Scientist: We have an antibody Fv against a bacterial phosphoribosyl-ATP pyrophosphohydrolase.

The target sequence is: MKISISSEEFVNEFSELKRQLVEGYFSKDSEISRLNTLEDAGIDAKQLDVIKGVVDESLTDALYTILLGLEGSAAIGKHQICYKLQDELGTELTGEFEELAFEALQEKHT

The starting design is: VH: QVQLQESGPGLVKPSETLSLTCTVSGFTDKFRLNHWVRQAPGKGLEWLGVINYTGSAIYNTPFTSRLTISVDTSKNQFSLKLSSVTAADTAVYYCARSEGSALLHWGQGTLVTVSS VL: EIVLTQSPDFQSVTPKEKVTITCRASQSVGNYLHWYQQKPDQSPKLLIKHASTLASGIPSRFSGSGSGTDFTLTINSLEAEDAATYYCQQKYGAIRTFGQGTKLEIK

A model of the two together, with the target as the first chain:
Amino acid sequence: MKISISSEEFVNEFSELKRQLVEGYFSKDSEISRLNTLEDAGIDAKQLDVIKGVVDESLTDALYTILLGLEGSAAIGKHQICYKLQDELGTELTGEFEELAFEALQEKHT
Amino acid sequence: QVQLQESGPGLVKPSETLSLTCTVSGFTDKFRLNHWVRQAPGKGLEWLGVINYTGSAIYNTPFTSRLTISVDTSKNQFSLKLSSVTAADTAVYYCARSEGSALLHWGQGTLVTVSS
Amino acid sequence: EIVLTQSPDFQSVTPKEKVTITCRASQSVGNYLHWYQQKPDQSPKLLIKHASTLASGIPSRFSGSGSGTDFTLTINSLEAEDAATYYCQQKYGAIRTFGQGTKLEIK
């Protein structure tokens, strides 16, 4: 069975990935938890909140840049190229990523 | 509130480089993008390019060989350099700042004349 | 490149009349089409974003509609201060483009 995805759904996958990683890094029961490393380094609860914010922002920056780069609006690394990205049914996904990523990944606070 | 101000020489000789700077007040949101737009006398708006917070720029197709946009975040400034100018490059140059895909904040514009 | 074609290029209008300006895109831009007003000797000002959403501080006599390739800006009761040039602008993909402009003058 073929699977189709909208550009909005595709971009929201990145927002969900960020949420899963941040929650996983800072949850005691997570297979990807980073709490032991941080607590062993002497990081207290207040410092953990700061670090969690930095991790969240770092993931936001990386994912936003990747999404812009897929439609040629940024360089992901050295090269800035306009890529073609399609779902399994051949639907072009690029074109809307700048607006969609701004809405899905940008913080509405601070 | 965000304010933008263009600065630079109003007169540039043919074949030389046009250089402008835009100063942004309230530059704290790294995801709003910085643009240059120009308007030849009596003509419509022409989008030149945009630069994001990583320093990556996109240029409108006719300008890819002549246009450089750069950012200096320590001064809250971004700049335009357009090389090998001719009389056709005479225009009012605007800097602008987008929110999403729309150009929300605009500078007041500066006229640059290309003349001998 | 996505070309935006506005109609009309110029229109002379009477105060209190309804004015309609169109913008046609050479390919679909979804609802990523924005409208700007530029009064003589002034910078452009955002009127409508995403085809139909009124920007902050813009009078309710302005409205927008459309999606895909065909878009309309409407001024429902023209006022003298609405004499200006109006531009549509799209961003679908990396490159933004503007329409050629529609100049409105008051009779």

How does it sit?

Colleague: Every structure here is a modelled complex, and every outcome is a prediction rather than a measurement. Numbering is sequential along each chain, with H: and L: for the binder's heavy and light chains and no prefix for the target.

The site is acidic. H:K30 forms salt bridges with E57 and D61, L:K91 with E71 and E98, and L:R96 with E98. H:F31 and H:Y53 lie against the helix carrying Y64, while H:S56 and H:I58 meet the loop around A74. H:S101 and L:H50 hydrogen-bond to E99, and L:Y32, L:Y92 and L:G93 cover the loop at G95 and E96.

Scientist: What happens with H:L33V and H:T54R together?

Colleague: The design is less likely to bind, by the model. H:L33 only grazes E98, as H:T54 does T65. The variant has no reliable pose, and such faint contacts don't explain the loss.

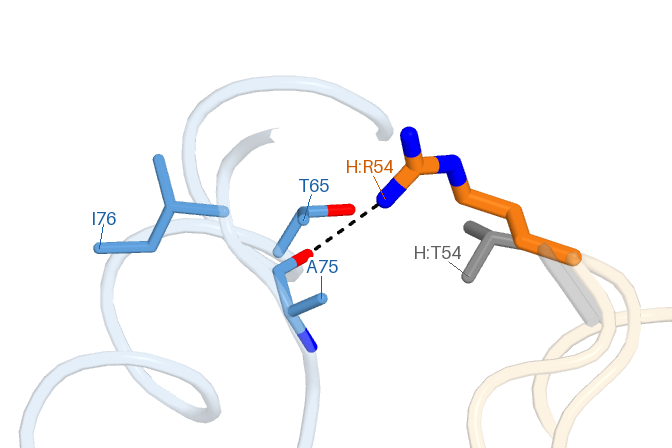
H:T54R near T65, A75 and I76, with the old side chain gray, the new one orange and target residues blue. Throughout, dashed lines are the polar contacts of just the one model drawn; the description keeps to bonds found in a majority of the models.

Scientist: And L:G93S?

Colleague: The calculation disfavors it. The glycine's backbone hydrogen-bonds to that of G95, and the serine variant cannot be placed with confidence. This close approach may need glycine's small size or conformational freedom.

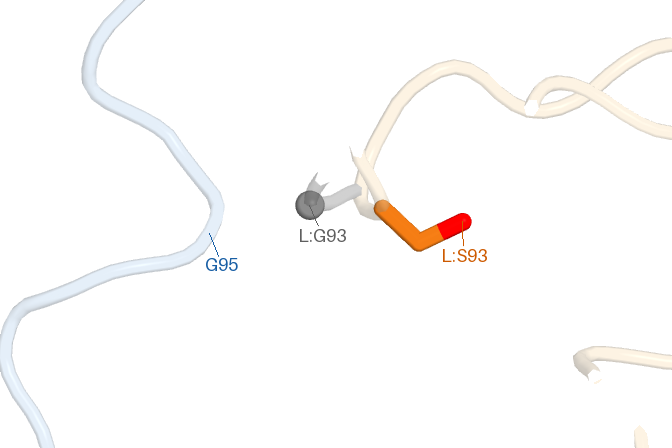
L:G93S beside G95, with the variant laid onto the earlier pose.

Scientist: How about L:Y92R?

Colleague: It is a poorer predicted binder. The tyrosine rests on G95 and E96, whereas arginine leaves the pose uncertain. A positive charge apparently cannot replace that ring, even beside a glutamate.

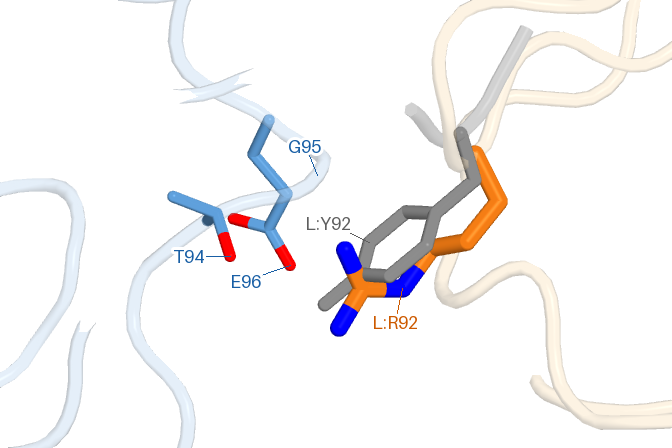
L:Y92R with T94, G95 and E96.

Scientist: What does H:S56T do?

Colleague: The modelled interface deteriorates. Serine fits against A74 and hydrogen-bonds to the A75 backbone. Threonine keeps a hydroxyl, but its extra methyl may crowd the loop, though there is no dependable pose to check.

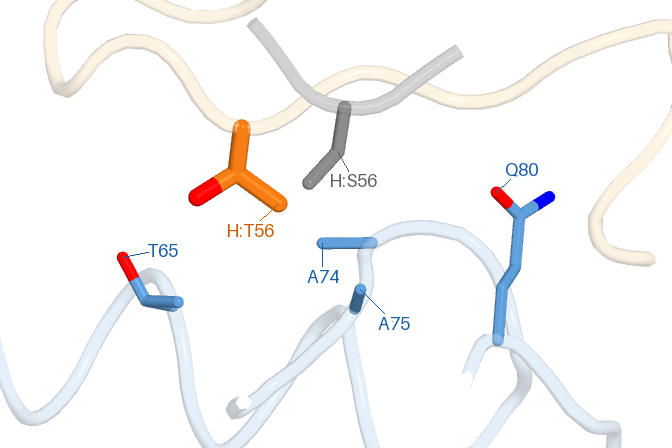
H:S56T among T65, A74, A75 and Q80.

Scientist: Suppose H:S56W is paired with L:K91R?

Colleague: That design is disfavored too, and its placement is unresolved. Tryptophan removes the hydroxyl that reaches A75, while arginine reshapes the charged group facing E71 and E98. Either edit could be responsible.

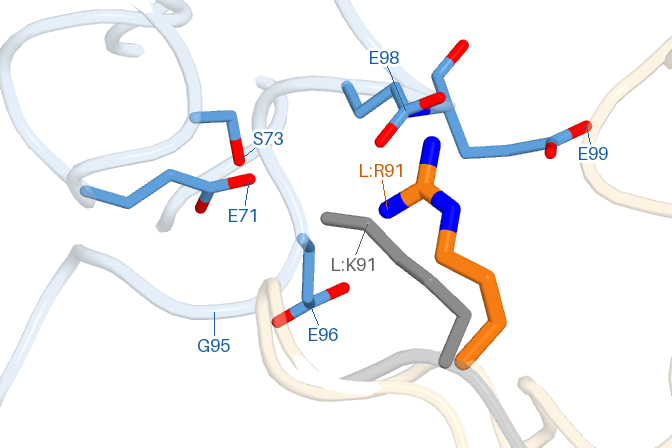
L:K91R laid onto the earlier pose, near E71, S73 and E98.

Scientist: What about L:Y92H?

Colleague: By the model, binding is less likely. No convincing pose shows histidine taking over the packing on G95 and E96. Since arginine also loses here, tyrosine's broad, neutral ring may be what fits.

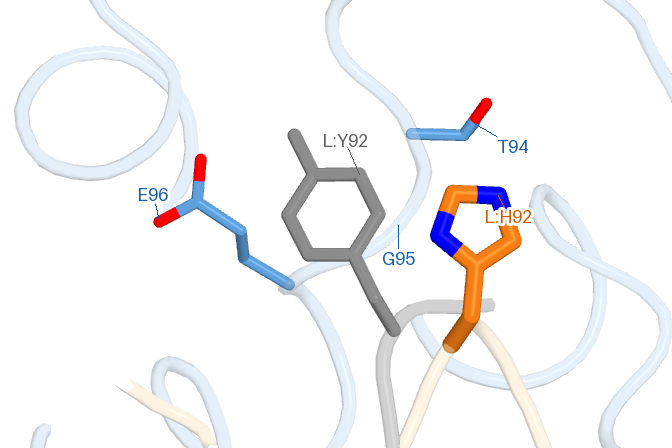
L:Y92H overlaid on the earlier pose beside T94, G95 and E96.

Scientist: And L:Y32F with L:Y92E?

Colleague: They make a poorer predicted binder, so the start remains the working design. Phenylalanine lacks the hydroxyl that bonds to E96, and glutamate could repel that same residue. Without a trustworthy pose, both explanations are tentative.

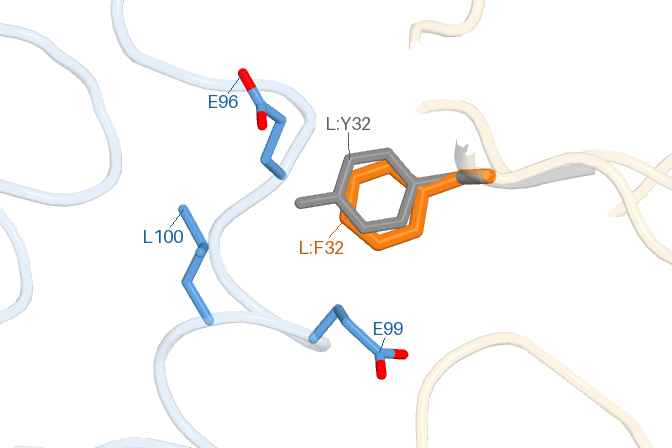
L:Y32F laid onto the earlier pose, with E96, E99 and L100.

Scientist: How do H:F31M and H:I58V fare?

Colleague: The modelled interface improves, and this becomes the working design. H:F31 touches T60, Y64 and Q106; methionine lies against Y64, F102, L105 and Q106, with a hydrogen bond from its backbone to Y64. Its flexible chain may settle better between the helices. H:V58 meets A74 and Q80, where isoleucine meets S73.

Nearby, H:D29 gains contact with F102, H:L33 reaches L68, and H:R32 forms a salt bridge with E99. Meanwhile L:H50 lets go of E99 and L:Y32 loses its bond to E96. Neither edit can take the credit alone.

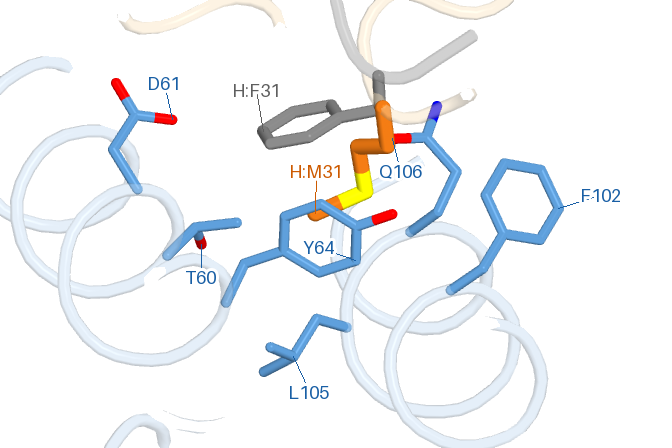
H:F31M among T60, Y64, F102, L105 and Q106.

Scientist: From there, what about H:S101G and L:G30K?

Colleague: The calculation favors the pair, and both carry forward. By now H:S101 only brushes E98, whereas glycine hydrogen-bonds to it through the backbone, perhaps because the loop can bend closer. L:G30 has no stable contact, and lysine just reaches E92 and T94. L:Y92 also gains packing on E92, and L:R96 replaces L:K91 in bonding to S73. The edits' contributions can't be separated.

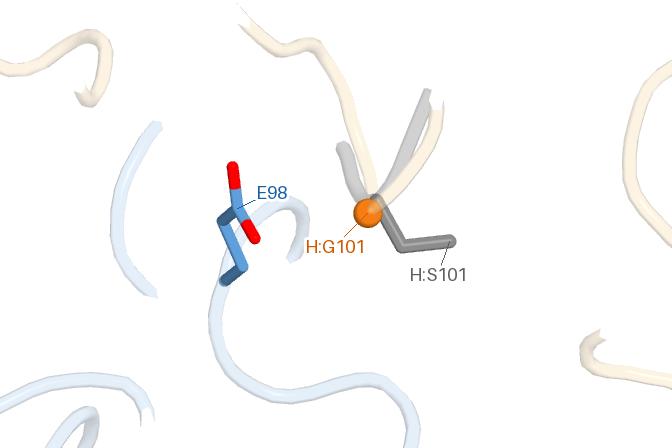
H:S101G next to E98.

Scientist: What does H:N52I do?

Colleague: It gives a better predicted binder, our new working design. Asparagine hydrogen-bonds to T65, while isoleucine nestles against Y64, T65 and A74. Their ring and methyl groups plausibly suit a nonpolar partner better. The H:G100 backbone also gains a bond to E98, although L:Y92 loses its packing on E92.

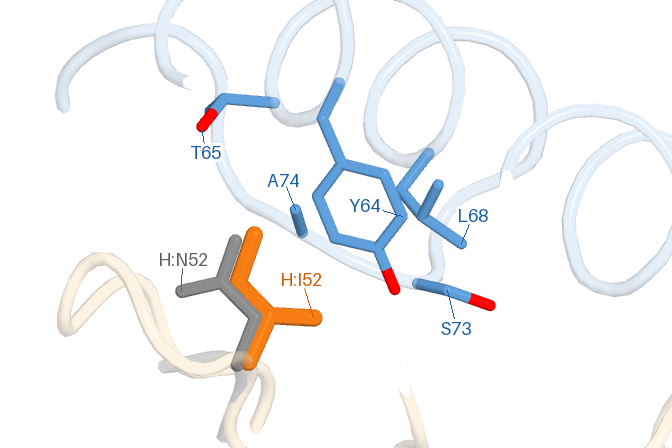
H:N52I surrounded by Y64, T65, L68, S73 and A74.

Scientist: And H:D29R with L:R96Y?

Colleague: Binding becomes less likely in the model. H:D29 rests on F102, but arginine only skims F102 and E107. L:R96 bonds to S73, while tyrosine finds no lasting partner. H:M31 also loses Y64 and L105, and gains elsewhere, including L:K91 bonding to S73, apparently don't compensate.

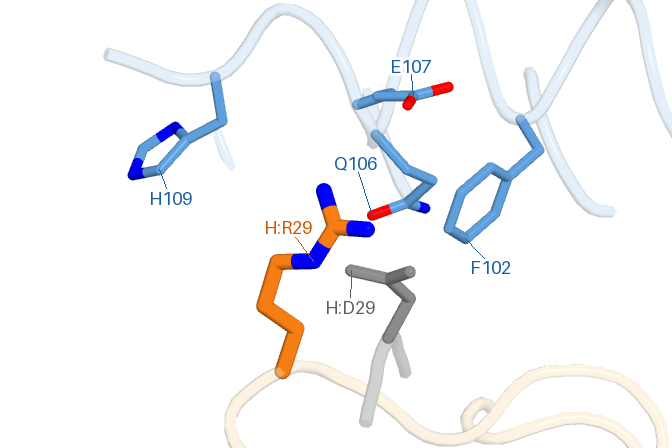
H:D29R near F102, Q106, E107 and H109.

Scientist: What comes of H:R32Y plus L:Y32T?

Colleague: The modelled interface deteriorates sharply. H:R32 pairs with E99 and lies against F102, and tyrosine holds neither. On the light chain, threonine touches E96 and E99 instead of G95 and E96. The pose shifts, and despite some new contacts, H:D29 leaves F102 and H:M31 loses L105 and its bond to Y64. The missing salt bridge is a plausible cause, but it isn't isolated.

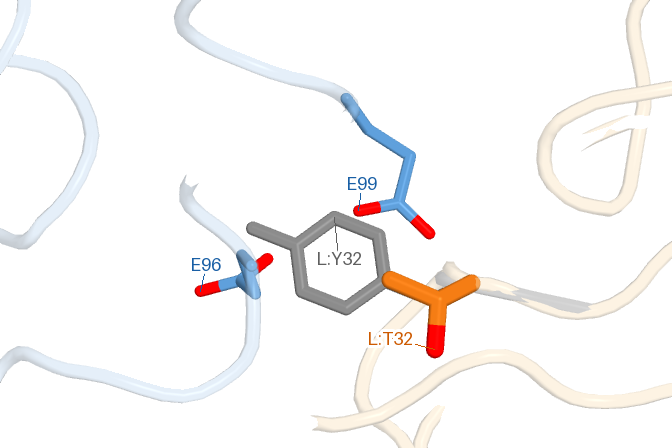
L:Y32T beside E96 and E99, with the old binder laid onto the new pose.

Scientist: How about L:K30H?

Colleague: Predicted binding is essentially unchanged, and lysine stays. In the working design L:K30 now forms a salt bridge with E92, which histidine hardly reaches. That suggests this bridge contributes little.

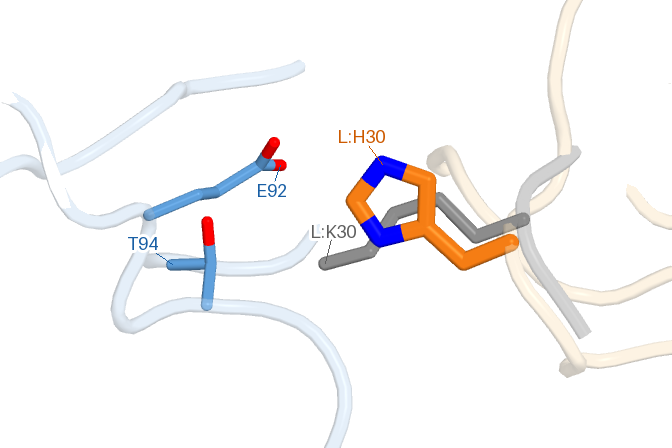
L:K30H with E92 and T94.

Scientist: And H:R32F together with L:K91R?

Colleague: The result is a poorer predicted binder. Phenylalanine keeps the F102 contact but cannot pair with E99. L:R91 makes a salt bridge with E71, replacing lysine's bond to that residue's backbone. L:A94 gains C82, while H:V58 loses S73 and H:G100 its bond to E98. Again the charge of H:R32 seems useful, though the other edit may share the blame.

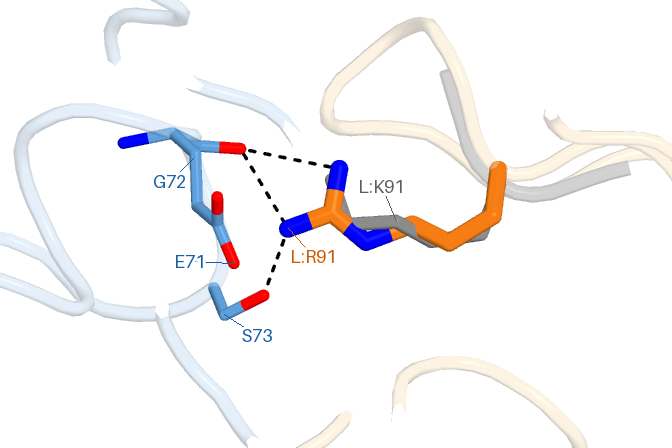
L:K91R facing E71, G72 and S73.

Scientist: What happens with H:F27I and H:Y53F?

Colleague: They are disfavored by the calculation. Neither H:F27 nor its replacement steadily touches the target. H:F53 still sits against D61 and Y64 but lacks the hydroxyl that bonds to D61. Packing of H:I52 on A74 and L:Y92 on K84 also goes, as does the H:G100 bond to E98. The hydroxyl may matter, or H:F27 may support its loop from within.

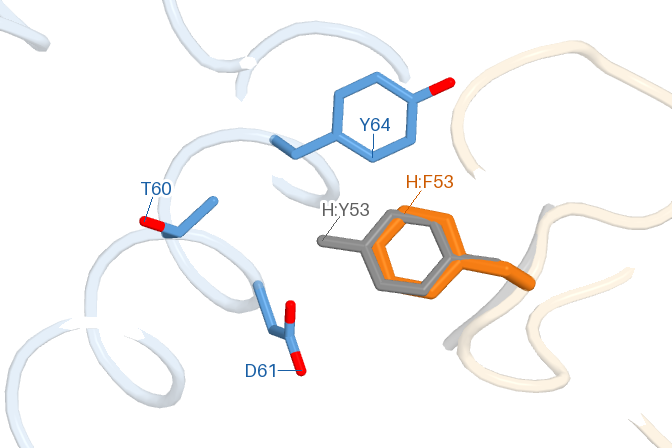
H:Y53F beside T60, D61 and Y64.

Scientist: And H:M31F with L:Y32F?

Colleague: The model rates this design less likely to bind. H:F31 keeps methionine's contacts and adds T60, while L:F32 covers G95 and E96 as tyrosine does. The H:G100 bond to E98 disappears, but contacts at the edited positions don't explain the result.

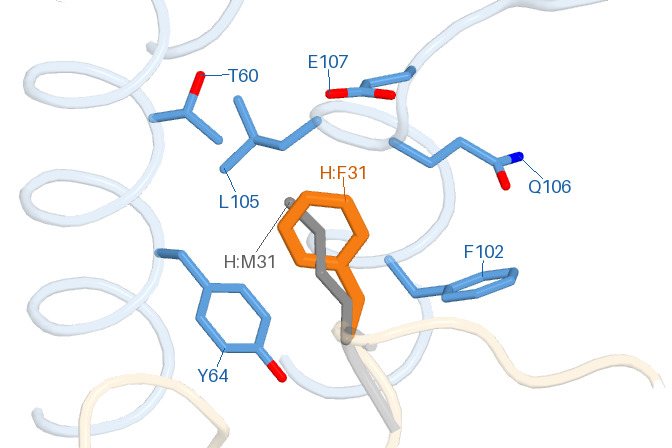
H:M31F among T60, Y64, F102, L105 and Q106.

Scientist: Which design comes out best overall?

Colleague: The one carrying H:F31M, H:N52I, H:I58V, H:S101G and L:G30K. It is a far better predicted binder than the start, with a confidently modelled interface.

Its sequence is: VH: QVQLQESGPGLVKPSETLSLTCTVSGFTDKMRLNHWVRQAPGKGLEWLGVIIYTGSAVYNTPFTSRLTISVDTSKNQFSLKLSSVTAADTAVYYCARSEGGALLHWGQGTLVTVSS VL: EIVLTQSPDFQSVTPKEKVTITCRASQSVKNYLHWYQQKPDQSPKLLIKHASTLASGIPSRFSGSGSGTDFTLTINSLEAEDAATYYCQQKYGAIRTFGQGTKLEIK

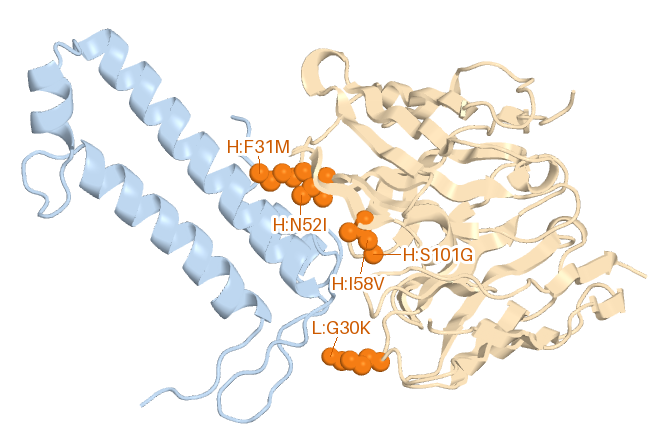
The whole final complex, with the target pale blue, the binder pale orange and side chains that differ from the start as orange spheres.

Scientist: So what does this target want from a binder?

Colleague: The predictions favor nonpolar packing around Y64, with hydrogen-bond donors and positive charge placed at particular acidic residues. The clearest case is the branched, nonpolar H:I52, whose edit helps on its own. Paired edits support flexible H:M31 against Y64, F102 and L105, compact H:V58 by A74 and Q80, positive H:R32 at E99, and the hydroxyl of H:Y53 at D61. At E98, the favored design offers the backbones of H:G100 and H:G101.

Edits to the starting design also argue for keeping H:S56 small and polar, L:G93 as glycine and L:Y92 as tyrosine, while the later design tolerates histidine in place of L:K30. The calculations discourage extra bulk at H:S56 and L:G93, and designs that trade H:R32 for an aromatic ring. Nor do they reward adding arginine simply because the target is acidic, since every design that introduces one is a poorer predicted binder.